# Fitting a two-helix minibinder to LYR motif-containing protein 2

The helical surface of LYR motif-containing protein 2, from Panpulmonata, mixes aromatic and aliphatic side chains with arginines and acidic residues. A binder has to shield the greasy groups from water without burying charges that have no partner.

Target sequence: MSYKTLKQFILRSEVLKLYRSFLRLSYKVEDKARRKELQYWIRSDFDSNKNHTEEEVIKMAISRGKLSLRELEQTIMIAK

Starting minibinder, 66 residues: SKEEVEEEVESTAAANGSIFASAWDSMSPSEQERAVQTYRDILEFLKVAQPIMIELVEEEEAAAAQ

Co-folded model of the target and the binder:
Amino acid sequence: MSYKTLKQFILRSEVLKLYRSFLRLSYKVEDKARRKELQYWIRSDFDSNKNHTEEEVIKMAISRGKLSLRELEQTIMIAK
Amino acid sequence: SKEEVEEEVESTAAANGSIFASAWDSMSPSEQERAVQTYRDILEFLKVAQPIMIELVEEEEAAAAQ
């Protein structure tokens, strides 16, 4: 564990939890092709920045990500 | 590279448009804009999450080796 504060550890744990929630949600997509496309996107290697992401950027990404998880869930349920 | 980022977002949204495909043409413009914003927010989260996920996996592997 390379983090210096309890807060940094908690933020990284929240990222992991939310990431797993997106993967879990993807299994609610009934259409196999659409499900595979979503899962591929979630697992994609984005040309992401190195490991220098500021705490406030992480906090904002988590906050907006939680809202987008609910939006995606509702879209999946409607698109039956 | 701003244009490259915008093209990547648009390409990703189009690829994931298949999830919304049955409803996309019946969405109002505001509903379509909201769906695009949802994809953008997910993309930004995944970009932040990927290096953290890689680091955590490496730490778990190192710990298991001890």

Every structure and outcome here is a computed prediction, untested by experiment. Substitutions are always in the binder, and each mutant is built on, and compared with, the best design so far.

## The first helix and the nonpolar face of the second

The first mutant has aspartate in place of Ser11, a first-helix residue with no consistent target contact. Predicted binding deteriorates sharply versus the starting design. No reliable bound arrangement emerges, and the contacts do not explain why. Ser11 stays.

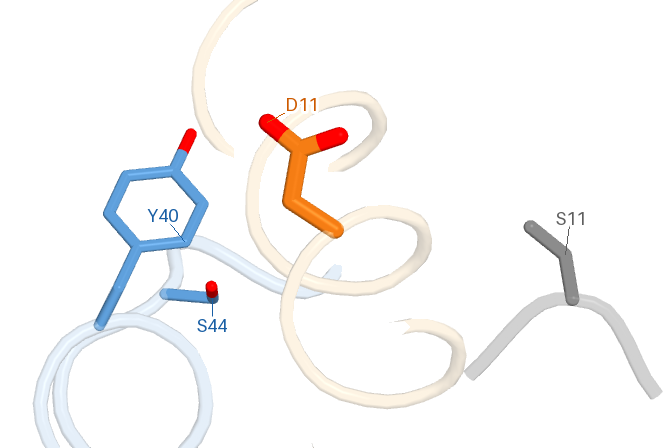
Aspartate in place of Ser11, laid onto the earlier pose near target Tyr40 and Ser44, with the old side chain gray, the new one orange and target residues blue. Here and below, any dashes link polar atoms that lie close in one sampled model; a bond that most other predictions lack is treated as absent in the text.

Next come glutamate in place of Ala15, asparagine in place of Phe20 and isoleucine in place of Met53. Ala15 has no regular partner, Phe20 lies against target Leu72 and Thr75, and second-helix Met53 covers target Leu16 and Tyr19. If we introduce all three, we see much looser predicted binding. The binder cannot be placed with confidence, and the set is dropped. Losing the aromatic cover over a leucine may contribute, though no substitution is isolated.

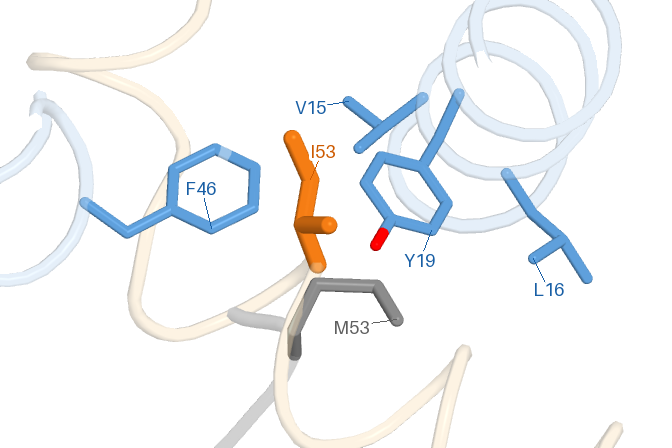
Isoleucine in place of Met53, with target Val15, Leu16, Tyr19 and Phe46.

Another mutant combines tyrosine in place of Ser22, threonine in place of Ile42, isoleucine in place of Phe45 and tryptophan in place of Ile52. Ser22 only grazes the target. Ile42 meets target Phe22, Trp41, Ser68 and Leu72; Phe45 sits among target Val15, Leu18, Tyr19, Phe22 and Ala61; Ile52 touches target Arg12 and Val15. The combination seems to diminish predicted affinity greatly and is rejected. No dependable pose remains, perhaps because smaller side chains at 42 and 45 underfill the nonpolar core.

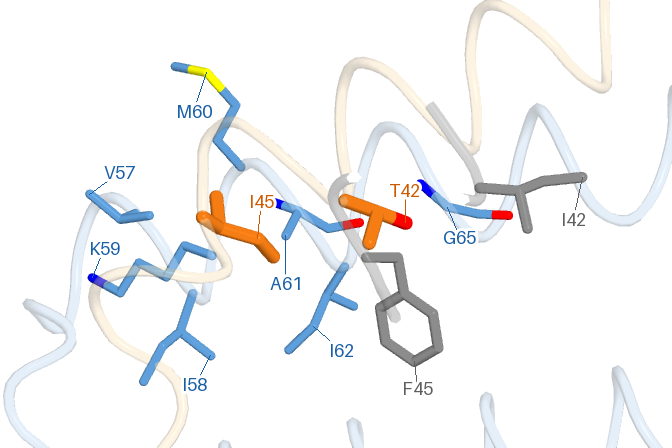
Isoleucine in place of Phe45 and threonine in place of Ile42, laid onto the earlier pose near target Ile58, Ala61 and Ile62.

Leucine in place of Asn16 alters a first-helix residue that rests on target Trp41. Owing to this substitution alone, the modelled complex strengthens greatly. The pose shifts, and the leucine lodges among target Phe22, Leu25, Ser26 and Leu72. Binder Glu8 and Val9 reach target Tyr19, while the second helix gives up some packing on target Trp41 and Phe46. Leucine probably suits this pocket because, unlike an amide, it can be buried without sacrificing hydrogen bonds to water. This becomes the best design so far.

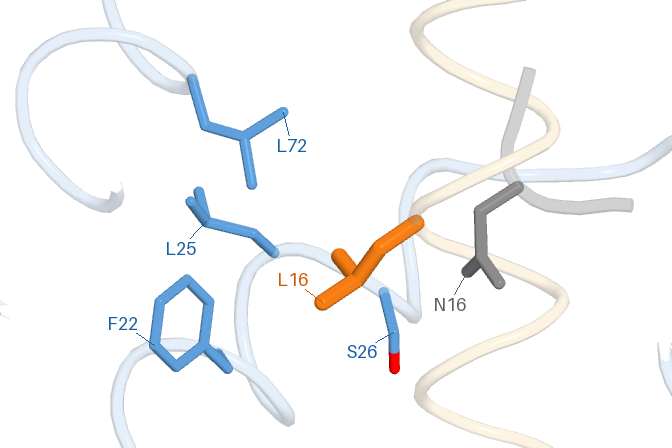
Leucine in place of Asn16, with the old binder laid onto the new pose beside target Phe22, Leu25, Ser26 and Leu72.

The next mutant carries tryptophan in place of Glu8, serine in place of Glu10 and serine in place of Leu16. Glu8 hydrogen-bonds to target Tyr19, Glu10 leans on target Ile42 and Arg43, and binder Leu16 fills the pocket just described. It would seem that these leave predicted affinity far lower. No trustworthy pose is found, and they are discarded. A small polar residue in the pocket is a plausible cause, although the other two may matter.

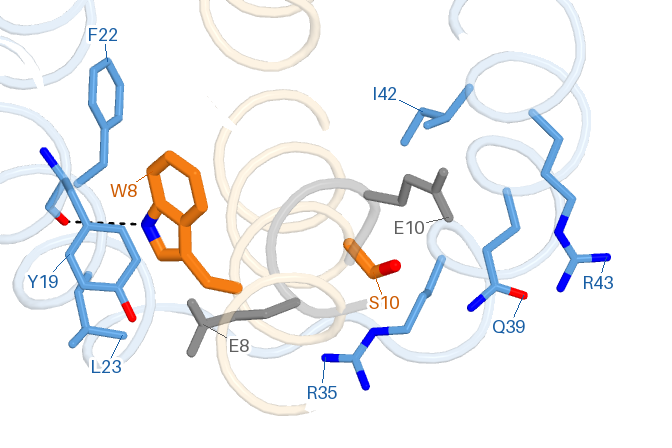
Serine in place of Glu10 and tryptophan in place of Glu8, with target Tyr19, Ile42 and Arg43.

Glutamate in place of Gly17 comes with tyrosine in place of Ile19 and glutamine in place of Glu44. Gly17 and Glu44 brush target Leu38 and His52 respectively, while Ile19 nestles against target Val29, Leu72 and Ile76. Predicted binding deteriorates severely, and the set is not kept. With no settled pose to inspect, crowding at 17 or 19 is only a guess.

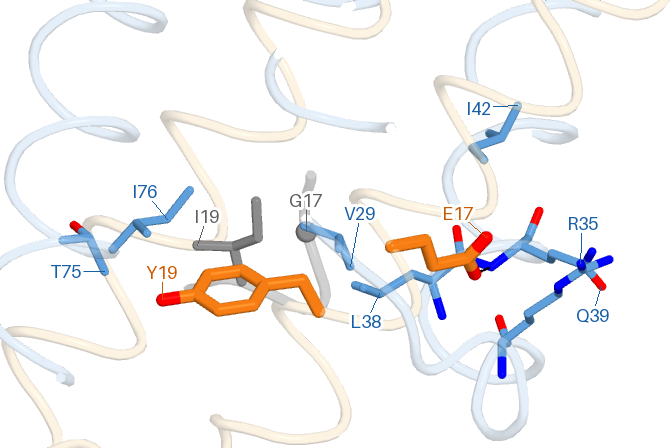
Tyrosine in place of Ile19 and glutamate in place of Gly17, with target Val29, Leu38 and Ile76.

## The helix ends and the rim

One mutant brings together arginine in place of Glu6, glutamate in place of Ala21, lysine in place of Ser26 and methionine in place of Leu56. Binder Glu6 and Ser26 have no lasting contacts, Ala21 skims target Arg34, and Leu56 touches target Leu16. If we introduce these, we see tighter predicted binding, and all four are carried forward. Arg6 forms a salt bridge with target Asp47, despite lying against target Arg43. Lys26 rests on target Ile78 and hydrogen-bonds to the backbone of target Ala79 and Lys80, Met56 adds target Arg12, and Glu21 remains marginal. A longer interface may explain the shared gain.

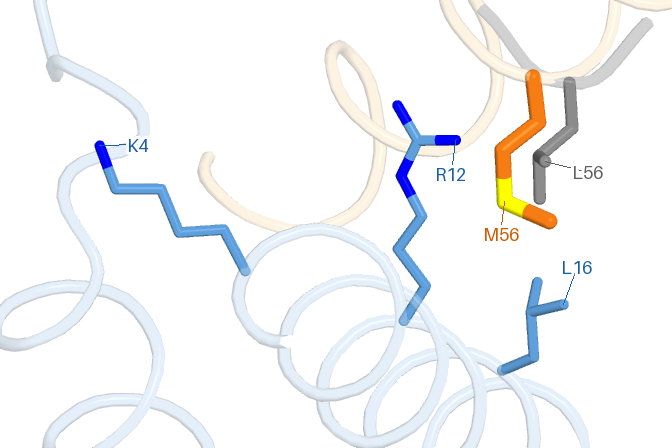
Methionine in place of Leu56, with target Lys4, Arg12 and Leu16.

Aspartate in place of Ser11 now returns in a design where the serine lightly touches target Gln39. It seems to leave predicted affinity intact. The aspartate makes the same faint contact, and binder Thr12 loses target Leu23. It is not adopted, but the contrast with the first mutant suggests that a substitution's cost depends on the surrounding design.

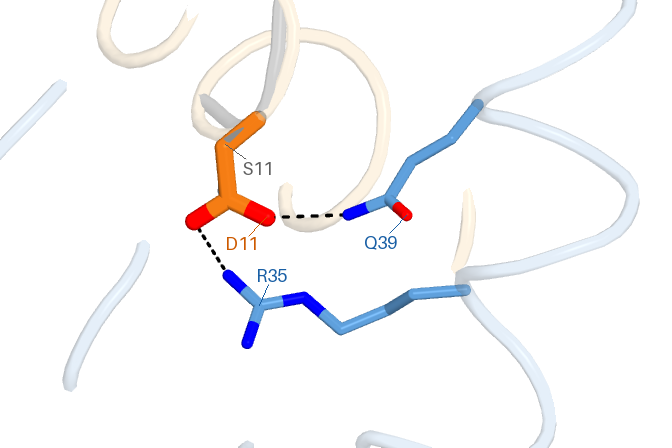
Aspartate in place of Ser11, with target Arg35 and Gln39.

Next are glycine in place of Ser11, valine in place of Ala13, leucine in place of Lys26 and valine in place of Pro51. Ser11 and Pro51 hardly reach the target, Ala13 meets target Ile42, and Lys26 holds the target's C-terminal end. With these substitutions the modelled complex stays about as strong as before, and none is kept. Val13 adds target Phe46, Val51 meets target Thr53, and the Gly11 backbone bonds to target Arg35. Leu26 retains target Ile78 but loses the lysine's hydrogen bonds, so gains and losses may cancel.

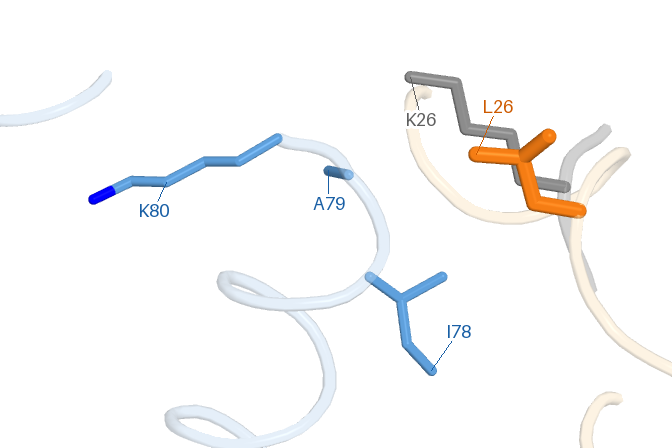
Leucine in place of Lys26, with target Ile78, Ala79 and Lys80.

Histidine in place of Arg6, glycine in place of Ser11 and proline in place of Ile19 alter, respectively, the partner of target Asp47, a marginal contact and the cover for target Val29, Leu72 and Ile76. It would seem that they leave predicted affinity where it was, so the design is unchanged. His6 loses the salt bridge, while Pro19 keeps the nonpolar contacts and adds target Thr75. That bridge appears dispensable here, and a compact ring seems acceptable at 19.

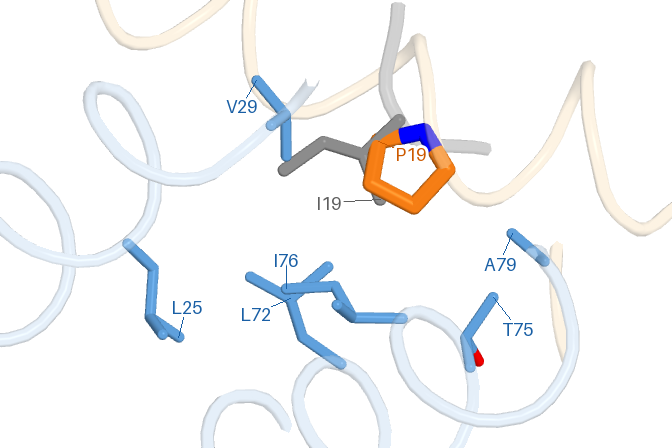
Proline in place of Ile19, with target Val29, Leu72, Thr75 and Ile76.

Histidine in place of Arg6 recurs with phenylalanine in place of Ala13, threonine in place of Pro51 and valine in place of Ile52. The old residues meet target Asp47, Ile42, Thr53 (faintly) and Ile58, in that order. Predicted binding deteriorates, and the mutant is set aside. The salt bridge goes, Phe13 finds no additional partner, and Val52 trades target Ile58 for Arg12 and Val15. Since His6 is tolerated in the previous combination, suspicion falls more on the others.

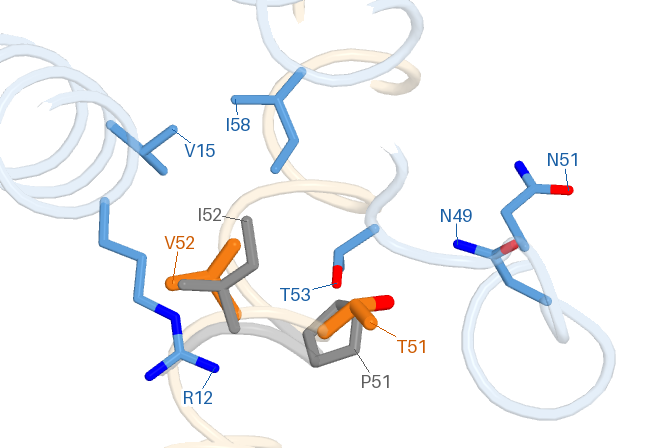
Valine in place of Ile52 and threonine in place of Pro51, with target Arg12, Val15, Thr53 and Ile58.

## Along the target helix from Arg34 to Asp47, and around Arg64

The following mutant has leucine in place of Ala14, glycine in place of Ser18, proline in place of Leu43 and aspartate in place of Glu55. Ala14 faces target Arg35, Leu38 and Gln39, and Ser18 grazes target Val29 and Leu38. Leu43 lies on target Trp41, and Glu55 pairs with target Arg12. If we introduce the four, we see far looser predicted binding, so none survives. Leu14 still packs, but Pro43 leaves the tryptophan and the shorter Asp55 loses the salt bridge. Proline and glycine may also destabilize their helices.

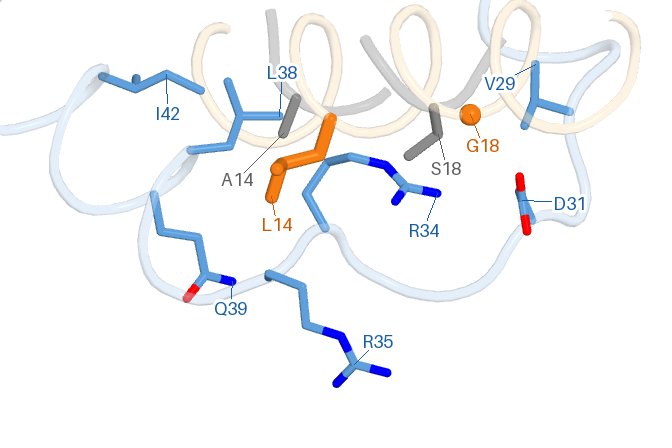
Leucine in place of Ala14 and glycine in place of Ser18, with target Val29, Asp31, Leu38 and Gln39.

Leucine in place of Glu10 replaces a side chain that lies across target Ile42, Arg43 and Phe46, pairing with the arginine but close to target Asp47. This seems to leave computed affinity intact, and Glu10 stays. Leucine covers the same residues, so losing an attraction may be offset by relieving a repulsion.

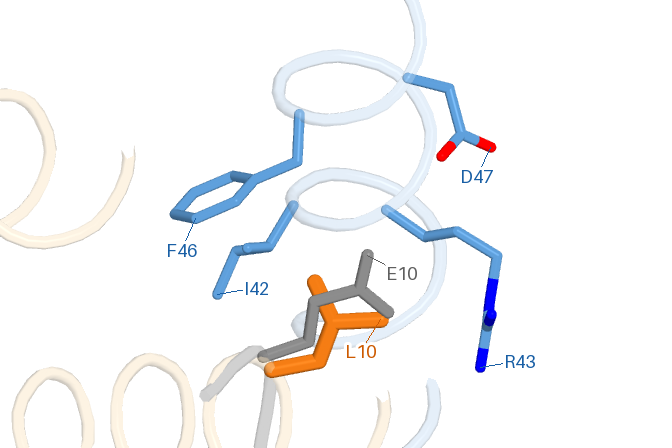
Leucine in place of Glu10, with target Ile42, Arg43, Phe46 and Asp47.

Asparagine in place of Asp41 removes a second-helix charge just within reach of target Arg64 and Ser68. With the amide, the modelled complex holds as before, and Asp41 is retained. The contacts remain faint, suggesting that this charge contributes little.

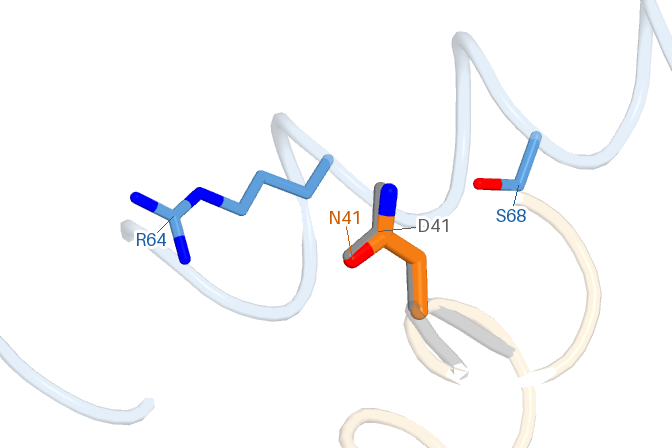
Asparagine in place of Asp41, with target Arg64 and Ser68.

Aspartate in place of Ser11 is now joined by valine in place of Thr12 and leucine in place of Ser18. Both serines make only glancing contacts, while Thr12 hydrogen-bonds to target Tyr19 and touches target Leu23. It would seem that the trio leaves predicted affinity higher, making this the best design so far. Asp11 pairs with target Arg35, Val12 fits among target Tyr19, Phe22, Leu23 and Ser26, and the new leucine spans target Val29, Arg34, Arg35 and Leu38. Asp11 alone is neutral in the same background, so the added nonpolar packing probably matters, possibly together with the salt bridge.

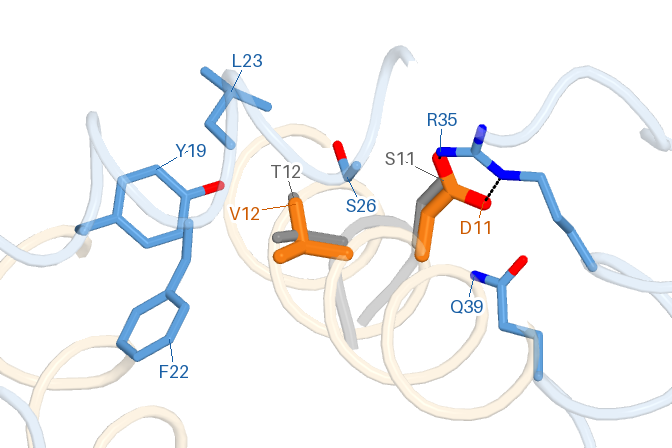
Valine in place of Thr12 and aspartate in place of Ser11, with target Tyr19, Phe22, Leu23 and Arg35.

## The target's C-terminal helix and the flanking charges

Phenylalanine in place of Lys26 accompanies arginine in place of Thr38, glutamate in place of Ile42 and phenylalanine in place of Met53. Lys26 holds target Ile78 and Ala79, and Thr38 meets target Ser68 and Glu71. Binder Ile42 covers target Phe22, Ser68 and Leu72, and Met53 lies on target Leu16 and Tyr19. Predicted binding deteriorates steeply, no credible pose remains, and the set is rejected. Burying a carboxylate at 42 is a likely penalty, consistent with the mutant carrying threonine there, though neither isolates the position.

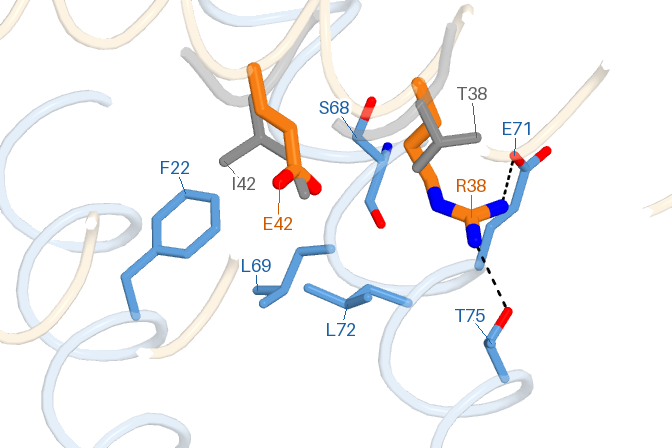
Glutamate in place of Ile42 and arginine in place of Thr38, with target Phe22, Ser68, Glu71 and Leu72.

Next come methionine in place of Ile19, lysine in place of Arg34 and methionine in place of Leu46. Ile19 covers target Val29, Leu72 and Ile76, binder Arg34 pairs with target Glu71, and Leu46 touches target Tyr19 and Phe46. If we introduce these, we see steady predicted binding, and the design stays as it is. Both methionines reach further and Lys34 keeps the bridge, while some packing elsewhere is lost. Preserving each position's chemical character probably explains the tolerance.

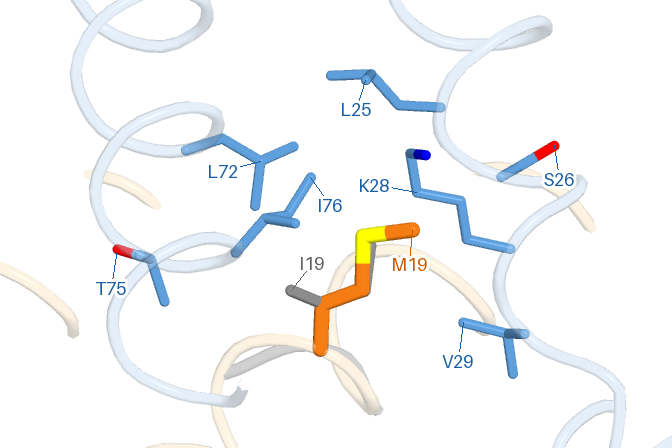
Methionine in place of Ile19, with target Leu25, Val29, Leu72 and Ile76.

Another mutant has lysine in place of Glu10, isoleucine in place of Ala23 and aspartate in place of Glu59. The glutamates pair with target Arg43 and Arg12 respectively, and Ala23 touches target Ile78 and Ala79. The set seems to diminish predicted affinity and is dropped. Ile23 meets target Thr75 and Ala79, and Asp59 keeps its bridge. Lys10 pairs with target Asp47 but sits beside target Arg43, and binder Arg6 loses both residues. Crowded positive charge is a possible cause.

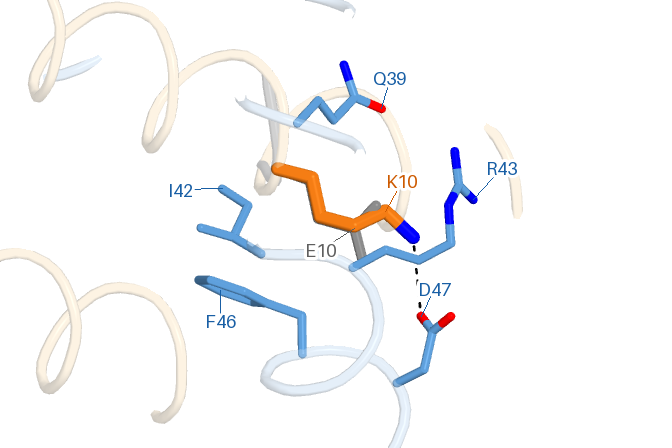
Lysine in place of Glu10, with target Gln39, Arg43, Phe46 and Asp47.

Glutamate in place of Ser22 changes a residue that scarcely reaches target Ala79. The modelled complex stays about as strong as before, and the serine is kept. Glutamate makes the same slight contact, presumably leaving its charge in water.

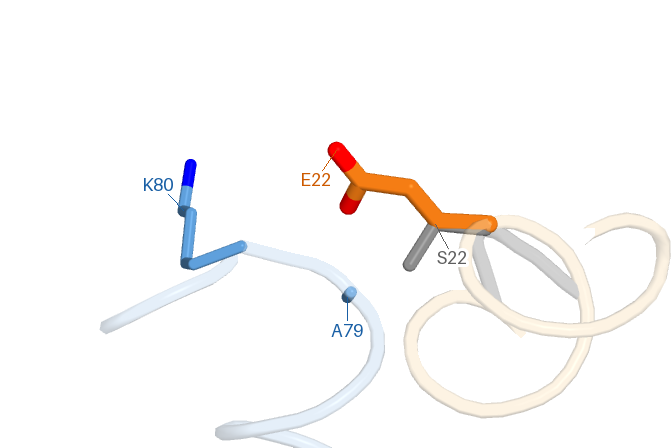
Glutamate in place of Ser22, with target Ala79 and Lys80.

## The whole interface

The best design overall carries Arg6, Asp11, Val12, Leu16, Leu18, Glu21, Lys26 and Met56. It is predicted to bind far better than the start, with a confidently modelled interface.

Its sequence: SKEEVREEVEDVAAALGLIFESAWDKMSPSEQERAVQTYRDILEFLKVAQPIMIEMVEEEEAAAAQ

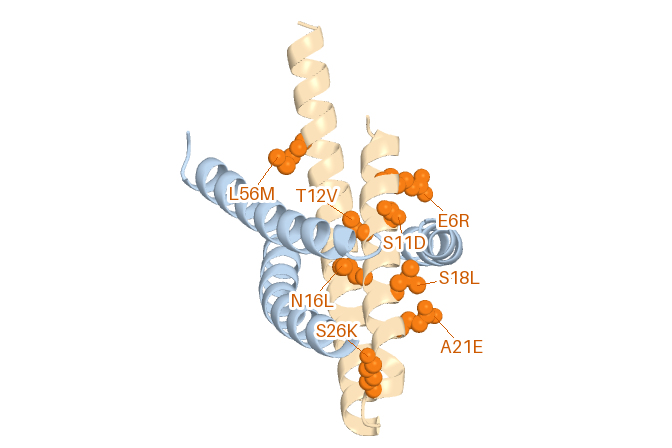
The final complex, with the target pale blue, the binder pale orange and side chains that differ from the start as orange spheres.

The predictions favor a nonpolar face shared by both binder helices. The clearest evidence is for leucine at binder position 16, against target Phe22, Leu25 and Leu72. Valine at 12 and leucine at 18 extend that face, and position 19 accepts isoleucine, methionine or proline in the combinations tried. On the second helix, binder Ile42, Phe45, Leu46 and Met53 supply the central packing, although none is tested alone.

Around this core, the favored design places binder acids at 10, 11, 21 and 55 opposite target Arg43, Arg35, Arg34 and Arg12, and basic residues at 6 and 34 opposite target Asp47 and Glu71. Some of these pairs can be lost at little predicted cost, and binder positions 22 and 41 tolerate the polar substitutions tried alone. The predictions disfavor combinations that put polar side chains at binder positions 16, 20 or 42, shrink Phe45, add bulk at 17 together with tyrosine at 19, set proline at 43, or gather further positive charge beside target Arg43.